Editing a minibinder against a Streptomyces peptidoglycan-binding protein

The target was a peptidoglycan-binding domain-containing protein from Streptomyces.

Target sequence: FGPATRTATAAFQRSHGLAADGIIGPKTWNKLVNGTKTTTTAPSAPTTPAPGNGRLTERQALAQLAAAGIKAPVGRTSLAGVRARTIQGVIALKKASRDCTIVITGGTESGHSTRGNHSHANGYKLDLRTRDEGQCLTHWIKTTQRKGAPRGTDARWHGSLNGVSAEYVYEVPRSGGVHWDITFI

Starting binder sequence: MEELKELAKILEELVKPLKDVPAKIRSKIQNLVASILLAIERLQEGKISEEEFKKIFNEKLDKLISIISKYVNDPEIIEVLKKISKYR

A model of the two together, with the target as the first chain:
Amino acid sequence: FGPATRTATAAFQRSHGLAADGIIGPKTWNKLVNGTKTTTTAPSAPTTPAPGNGRLTERQALAQLAAAGIKAPVGRTSLAGVRARTIQGVIALKKASRDCTIVITGGTESGHSTRGNHSHANGYKLDLRTRDEGQCLTHWIKTTQRKGAPRGTDARWHGSLNGVSAEYVYEVPRSGGVHWDITFI
Amino acid sequence: MEELKELAKILEELVKPLKDVPAKIRSKIQNLVASILLAIERLQEGKISEEEFKKIFNEKLDKLISIISKYVNDPEIIEVLKKISKYR
């Protein structure tokens, strides 16, 4: 497969293009990058297997973030057990936003909702700062991603970045500050 | 409202050609510009007054002028900043 061209609007439709056999990249992160699915197509010849969505150690996650210019999370935030796709998704967000500052304020630590399959504890979610250093990212999400129906009273956007689906909820919690609650799938 | 749309357009142009600026400084400039753009949105939605908007705009613009004067040599960027400054 040649280099895949991706636009923000095509990202949603590309997730369903996986129904068409041999379309580049519309599957999970590892099926988009390097043009790899279970079939042998072009010799992409990576010495490393296509990344799955397994859990990372905290050290692995921090190393990937640092390589992409994303600082360690603030506070008592844990990345232990975060999914590989979640980290790839936030790295793609850094790149797509043209290096907006990303401040991670929540990860896999206890104290988050455990509802659903794609929870913080299951490694699918990161909380990111909305205000101050996060204003660049906030503006980028609101102007480039597709606004959807709210989650309760919290506004919500959707997109796909480099094969990782992202759901962005502008969460106004009962206590604490407003944050982006982002689910990467 | 047409003036706010024009201001927003000019602000978006300010961040596009920041390729020769250190990343840390670029991020600060991007954040200041985004702060003004989000304030324009809140004003248009009736969530803040014109007086509140002008306070935010003047504060962020002062910071933009300071950081761009110190770190940016591109005359095109300086001219865009002068255009933005006329909206005080």
């Amino acid at each position: 497969f040649g280099p895949a061209t991706r636009t923000a609007t095509a990202a949603f439709q590309r997730s369903h293009g996986l129904a068409a056999d041999g379309i580049i990249g519309p599957k999970t992160w590892n099926k988009l990058v390097n043009g790899t699915k279970t079939t042998t197509t072009a010799p992409s010849a990576p010495t490393t297997p296509a990344p799955g969505n397994g859990r990372l150690t905290e050290r692995q996650a921090l190393a990937q973030l640092a390589a992409a210019g994303i600082k360690a999370p603030v506070g008592r935030t844990s990345l232990a057990g975060v999914r590989a796709r979640t980290i790839q998704g936030v790295i793609a967000l850094k790149k797509a936003s043209r290096d907006c500052t990303i401040v991670i304020t929540g990860g896999t630590e206890s104290g988050h909702s455990t509802r659903g399959n794609h929870s913080h504890a299951n490694g699918y979610k990161l909380d990111l700062r909305t205000r101050d250093e996060g204003q660049c990212l906030t503006h980028w999400i609101k102007t480039t991603q597709r606004k959807g129906a709210p989650r309760g009273t919290d506004a919500r956007w959707h997109g796909s970045l480099n094969g990782v689906s992202a759901e962005y909820v502008y969460e106004v919690p009962r206590s604490g500050g407003v944050h982006w609650d982002i689910t990467f799938i | 409202m047409e003036e706010l749309k024009e201001l927003a357009k000019i602000l978006e142009e300010l961040v596009k050609p920041l390729k020769d600026v250190p990343a840390k400084i670029r991020s600060k400039i991007q954040n200041l510009v985004a702060s003004i753009l989000l304030a324009i949105e809140r004003l248009q939605e009736g969530k803040i007054s014109e007086e509140e908007f002008k306070k935010i705009f003047n504060e962020k613009l002062d910071k933009l002028i300071s950081i761009i004067s110190k770190y940016v040599n591109d005359p095109e960027i300086i001219e865009v900043l002068k255009k933005i400054s006329k909206y005080r």

All structures and effects on binding described here were computed predictions, not measurements.

Trial 1 made the edit Q30→M in the binder's second helix, and predicted affinity decreased sharply. Q30 had hydrogen-bonded to the backbone of target R98 and rested against target C136, whereas the variant could not be placed reliably. Methionine has a similar reach but lacks the amide, which suggested that the hydrogen bond mattered. The starting design remained the current lead.

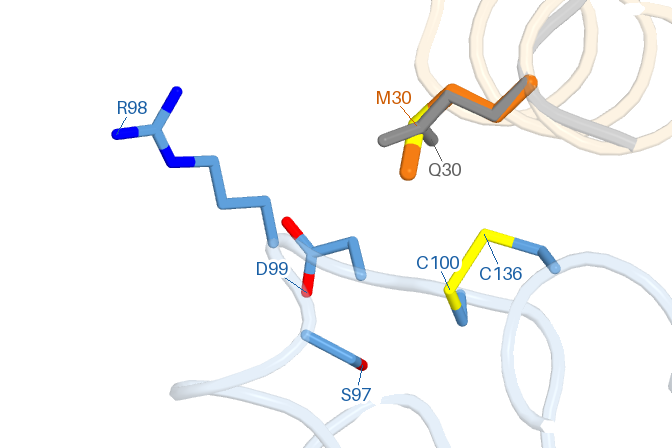
Binder Q30→M laid onto the earlier pose, with the old side chain gray, the new one orange and target residues, including R98 and C136, blue. Each close-up shows one of several predicted models, with close polar atoms joined by dashes; the text goes by what most predictions agree on, which may be fewer bonds.

Trial 2, K16→E/L38→F, was strongly disfavored by the calculation. Binder K16, in helix 1, had no stable partner, but L38, in helix 2, had nestled against target Q135, T138 and H139. No dependable binding mode emerged. A rigid aromatic ring may have fitted that surface poorly, although the charge reversal could also have contributed.

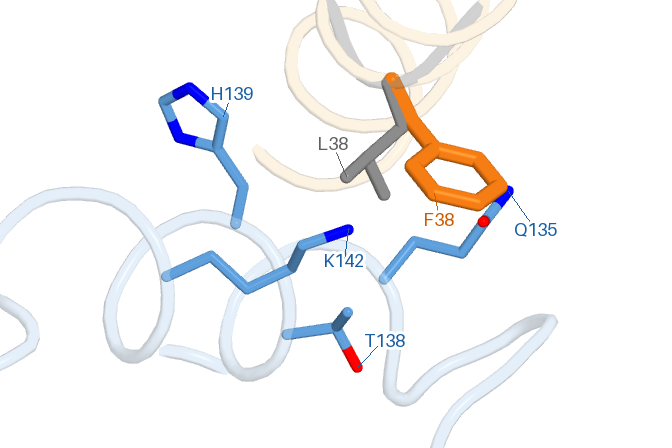
Binder L38→F laid onto the earlier pose, beside target Q135, T138, H139 and K142.

In trial 3, N31→W/L38→M underperformed badly in silico. Binder N31, in helix 2, had hydrogen-bonded to the backbone of target D132 and C136 while lying against E133 and C136. The variant's placement was uncertain. Tryptophan was probably too bulky to replace a small amide so close to the main chain, but its effect could not be separated from the loss of the branched leucine.

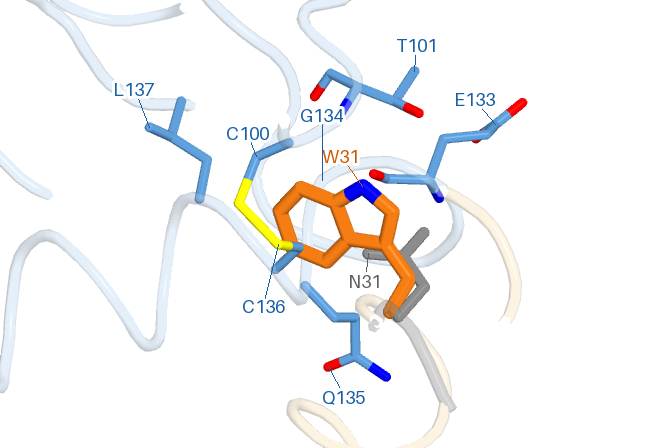
Binder N31→W overlaid on the earlier pose, near target T101, E133, Q135 and C136.

Trial 4 tested E41→T, farther along helix 2, which was predicted to be very harmful. Binder E41 had formed a salt bridge with target K142, and this edit alone left no convincing complex. Threonine is short and neutral, so the position appeared to need the reach or charge of glutamate.

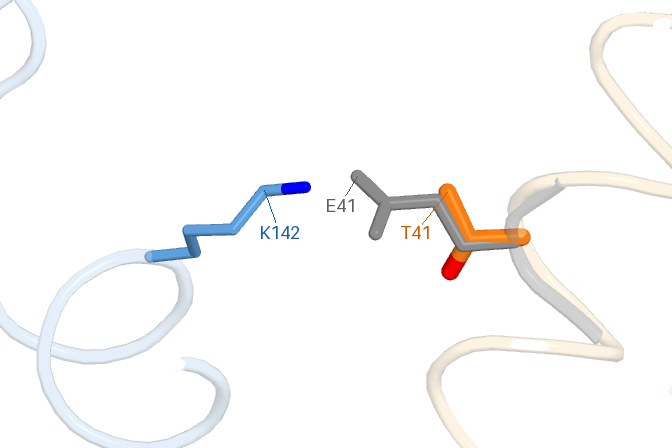
Binder E41→T laid onto the earlier pose, with target K142.

With Q44→E/S66→K in trial 5, predicted affinity was essentially unchanged. These binder positions, in helices 2 and 3, made no persistent contact with the target before or after editing. The pair seemed harmless, but it was not carried forward.

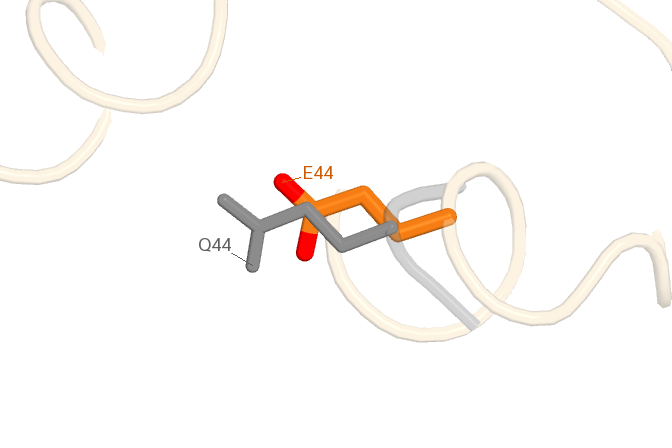
Binder Q44→E, with no target residue close enough to draw.

The calculation heavily disfavored trial 6, R26→I/L37→H. In binder helix 2, R26 had formed a salt bridge with target D99, and L37 had leaned on target H139. Isoleucine cannot pair with a carboxylate, and histidine offers a more polar surface than leucine. Either change might explain why the variant found no well-defined position.

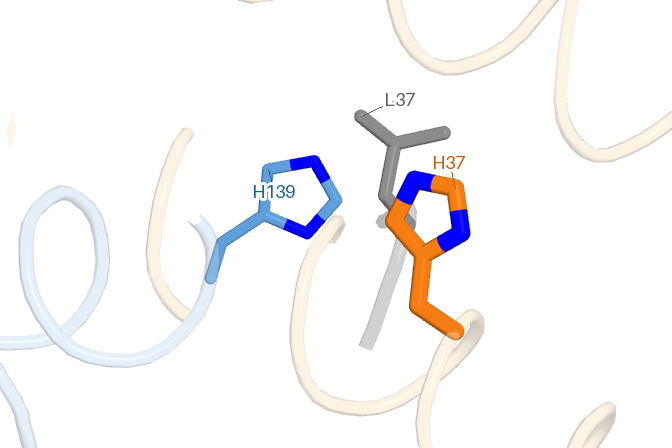
Binder L37→H beside target H139.

Trial 7 changed the same positions with R26→W/L37→A, and predicted affinity decreased. Binder W26 lay against target G2, P3 and R98 in place of the salt bridge to D99, while the small A37 only grazed target H139. The binder shifted, and its Q30 lost the hydrogen bond to the backbone of target R98. The new aromatic packing apparently did not repay these losses.

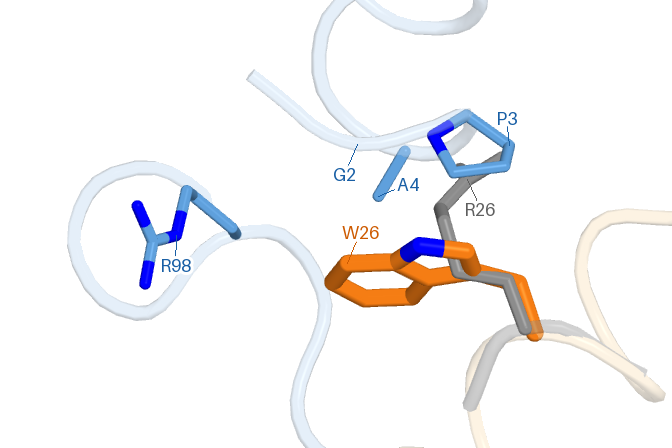
Binder R26→W near target G2, P3, A4 and R98, with the old binder laid onto the new pose.

Trial 8, L18→A/R26→Y, underperformed by a wide margin in silico. No reliable complex was obtained. Tyrosine lacks the charge with which binder R26 had engaged target D99. L18, in a binder loop, had no lasting target contact, though shortening it might have disturbed the binder's own packing.

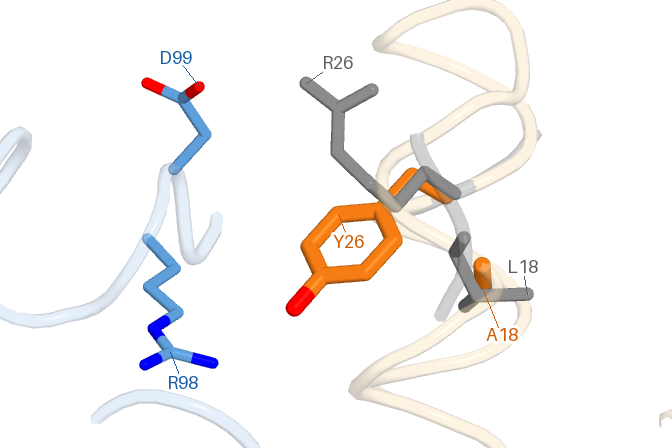
Binder L18→A/R26→Y overlaid on the earlier pose, with target R98 and D99.

In trial 9, E12→D/R26→E was predicted to be severely harmful. Binder E12, in helix 1, had hydrogen-bonded to target H139, and aspartate has less reach. Glutamate at binder position 26 would have faced target D99 with a like charge. Repulsion was a plausible reason that the variant could not be positioned with confidence, but neither edit was tested alone.

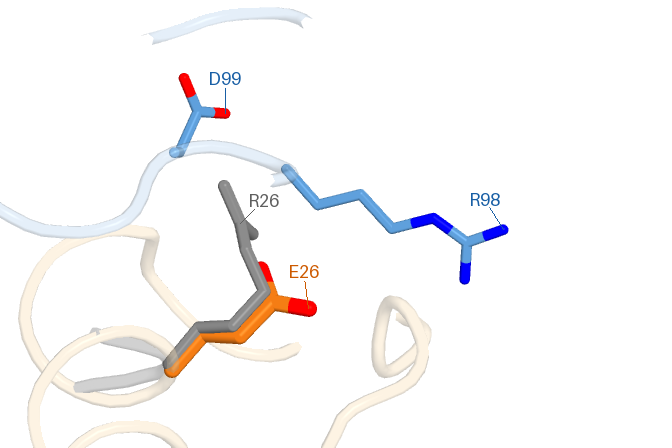
Binder R26→E laid onto the earlier pose, near target R98 and D99.

Predicted affinity decreased steeply in trial 10, R26→I/L38→Q. The edits removed the charge that had paired with target D99 and put a polar amide where leucine had covered target Q135, T138 and H139. The binding mode became uncertain, possibly because two separate parts of the interface were weakened together.

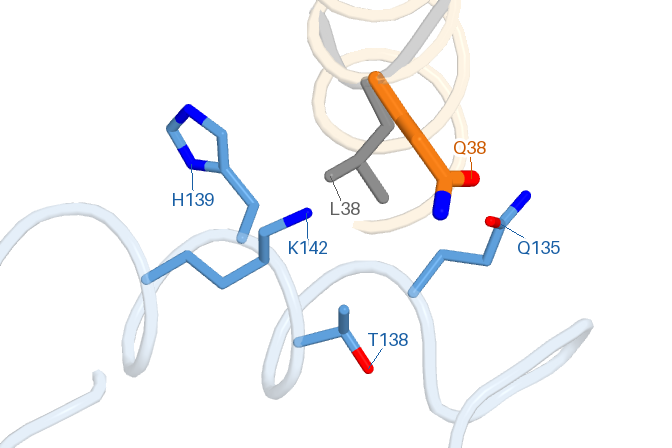
Binder L38→Q overlaid on the earlier pose, beside target Q135, T138, H139 and K142.

Trial 11 made the edit A23→T, early in helix 2, and was favored by the calculation. Alanine had made no consistent contact, whereas the larger threonine packed against target D99. The binder shifted, and its E12 lost the hydrogen bond to target H139. Extending the contact surface of helix 2 seemed to outweigh that loss, and this variant became the current lead.

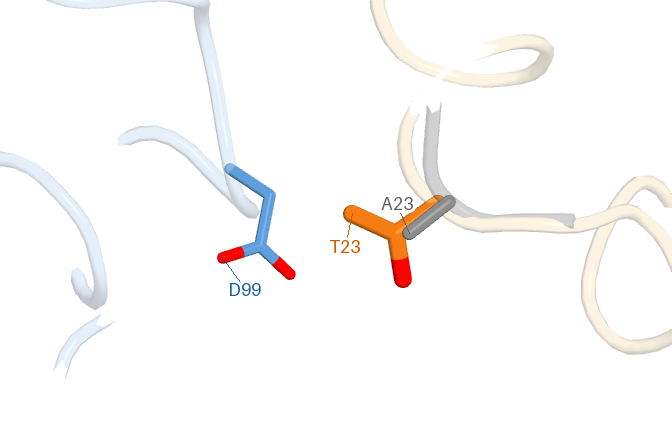
Binder A23→T beside target D99, with the old binder laid onto the new pose.

Trial 12 added K16→I/Q30→M and greatly underperformed the current lead in silico. Binder K16 had no regular target partner, while Q30 had still met the backbone of target R98 and packed against C136. As in trial 1, no trustworthy arrangement was found. Loss of the amide was probably sufficient, although isoleucine may have added to the cost.

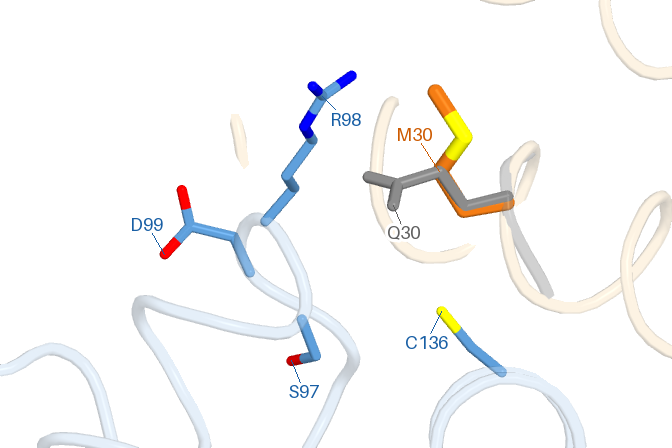
Binder Q30→M laid onto the earlier pose, near target S97, R98, D99 and C136.

In trial 13, R42→D/Q44→E was predicted to be helpful. Neither position, late in binder helix 2, held a stable target contact before or after, so direct contacts did not explain the gain. The pair made the binder more negative, and the complex adopted a different pose. Q44→E had appeared in the neutral trial 5, but with another partner and background, so neither edit could take sole credit. Both joined A23→T in the current lead.

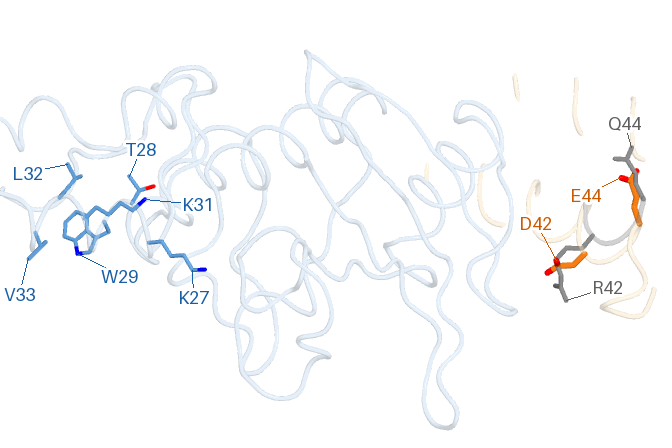
Binder R42→D/Q44→E, with target K27, T28, W29, K31, L32 and V33.

Trial 14, S27→K/L37→K, brought a large decrease in predicted affinity. Binder S27, in helix 2, had hydrogen-bonded to the backbone of target D99, and L37 had rested on target H139. The variant had no clear placement. A long lysine may have crowded the serine's site, or a charge may have been unwelcome where leucine had packed.

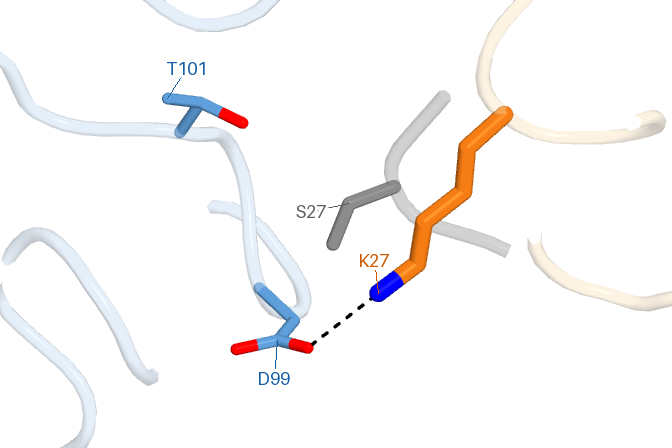
Binder S27→K near target D99 and T101.

Trial 15 combined two conservative edits, N31→Q/L37→I, and was strongly disfavored by the calculation. In the current lead, N31 had hydrogen-bonded to the backbone of target D132, Q135 and C136, but Q31 merely brushed target D132, E133 and C136. Binder I37 kept the contact with target H139. As the binder shifted, its E12 regained the bond to target H139, but its Q30 lost the bond to target R98, and its A34 and L38 drew away from target C136 and H139, respectively. The contacts pointed to glutamine's extra methylene as the likelier cause, without isolating it.

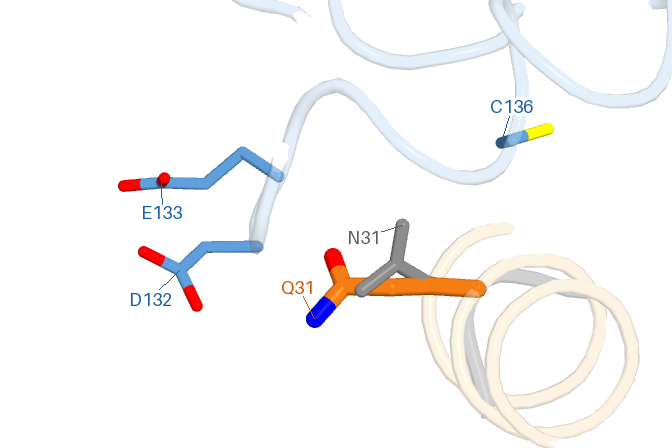
Binder N31→Q near target D132, E133 and C136, with the old binder laid onto the new pose.

Trial 16 tested K16→I alone, which underperformed in silico. Neither side chain at this helix 1 position engaged the target persistently, so although the pose shifted, the contacts offered no explanation. The binder kept K16.

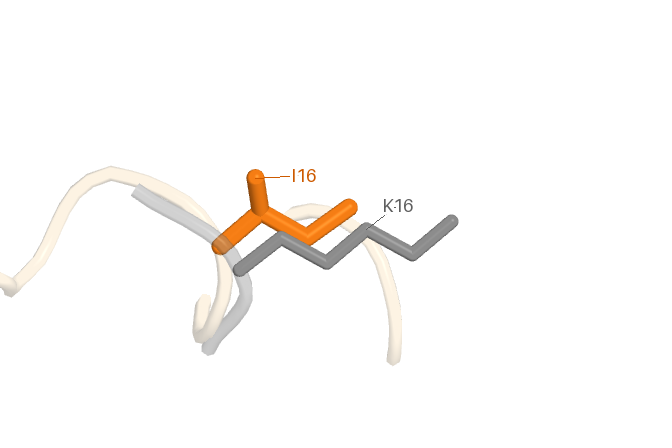
Binder K16→I, with no target residue close enough to draw.

The best design was the one from trial 13. It carried A23→T/R42→D/Q44→E, far outperformed the starting design in silico and had a confidently predicted interface.

Final binder sequence: MEELKELAKILEELVKPLKDVPTKIRSKIQNLVASILLAIEDLEEGKISEEEFKKIFNEKLDKLISIISKYVNDPEIIEVLKKISKYR

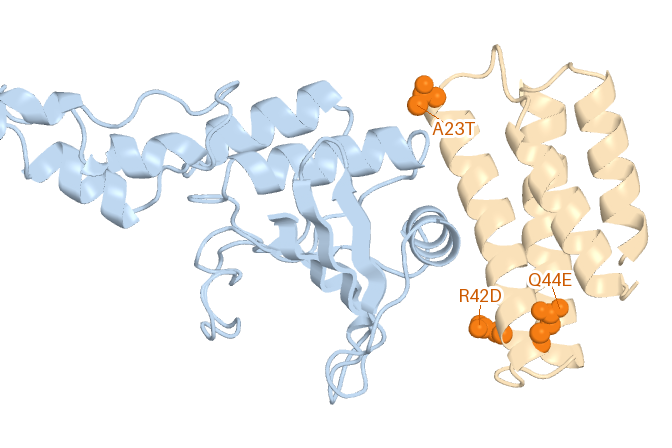
The whole final complex, with the target pale blue, the binder pale orange and the side chains that differ from the start as orange spheres.

The predictions favored a binder whose second helix spanned two neighboring stretches of the target. At target S97 to D99, they favored threonine at binder position 23 for packing, arginine at 26 for the salt bridge to D99, and serine at 27 and glutamine at 30 for hydrogen bonds to the backbone. At target D132 to K142, they favored the short amide of binder N31 against the backbone, with binder S35 bonding to target Q135. The nonpolar binder residues A34, L37 and L38 covered the target helix around H139, and binder E41 paired with target K142. Single edits supported Q30 and E41 directly, whereas R26, S27, N31, L37 and L38 were changed only in paired edits, and A34 and S35 were never varied.

The calculation disfavored designs that removed either salt bridge, replaced the side chains that bonded to the target backbone with longer or nonpolar ones, or exchanged the interface leucines. It also disfavored isoleucine at binder position 16. It favored keeping the central contacts intact, adding modest packing at their edge and placing the acidic pair D42 and E44 late in the binding helix.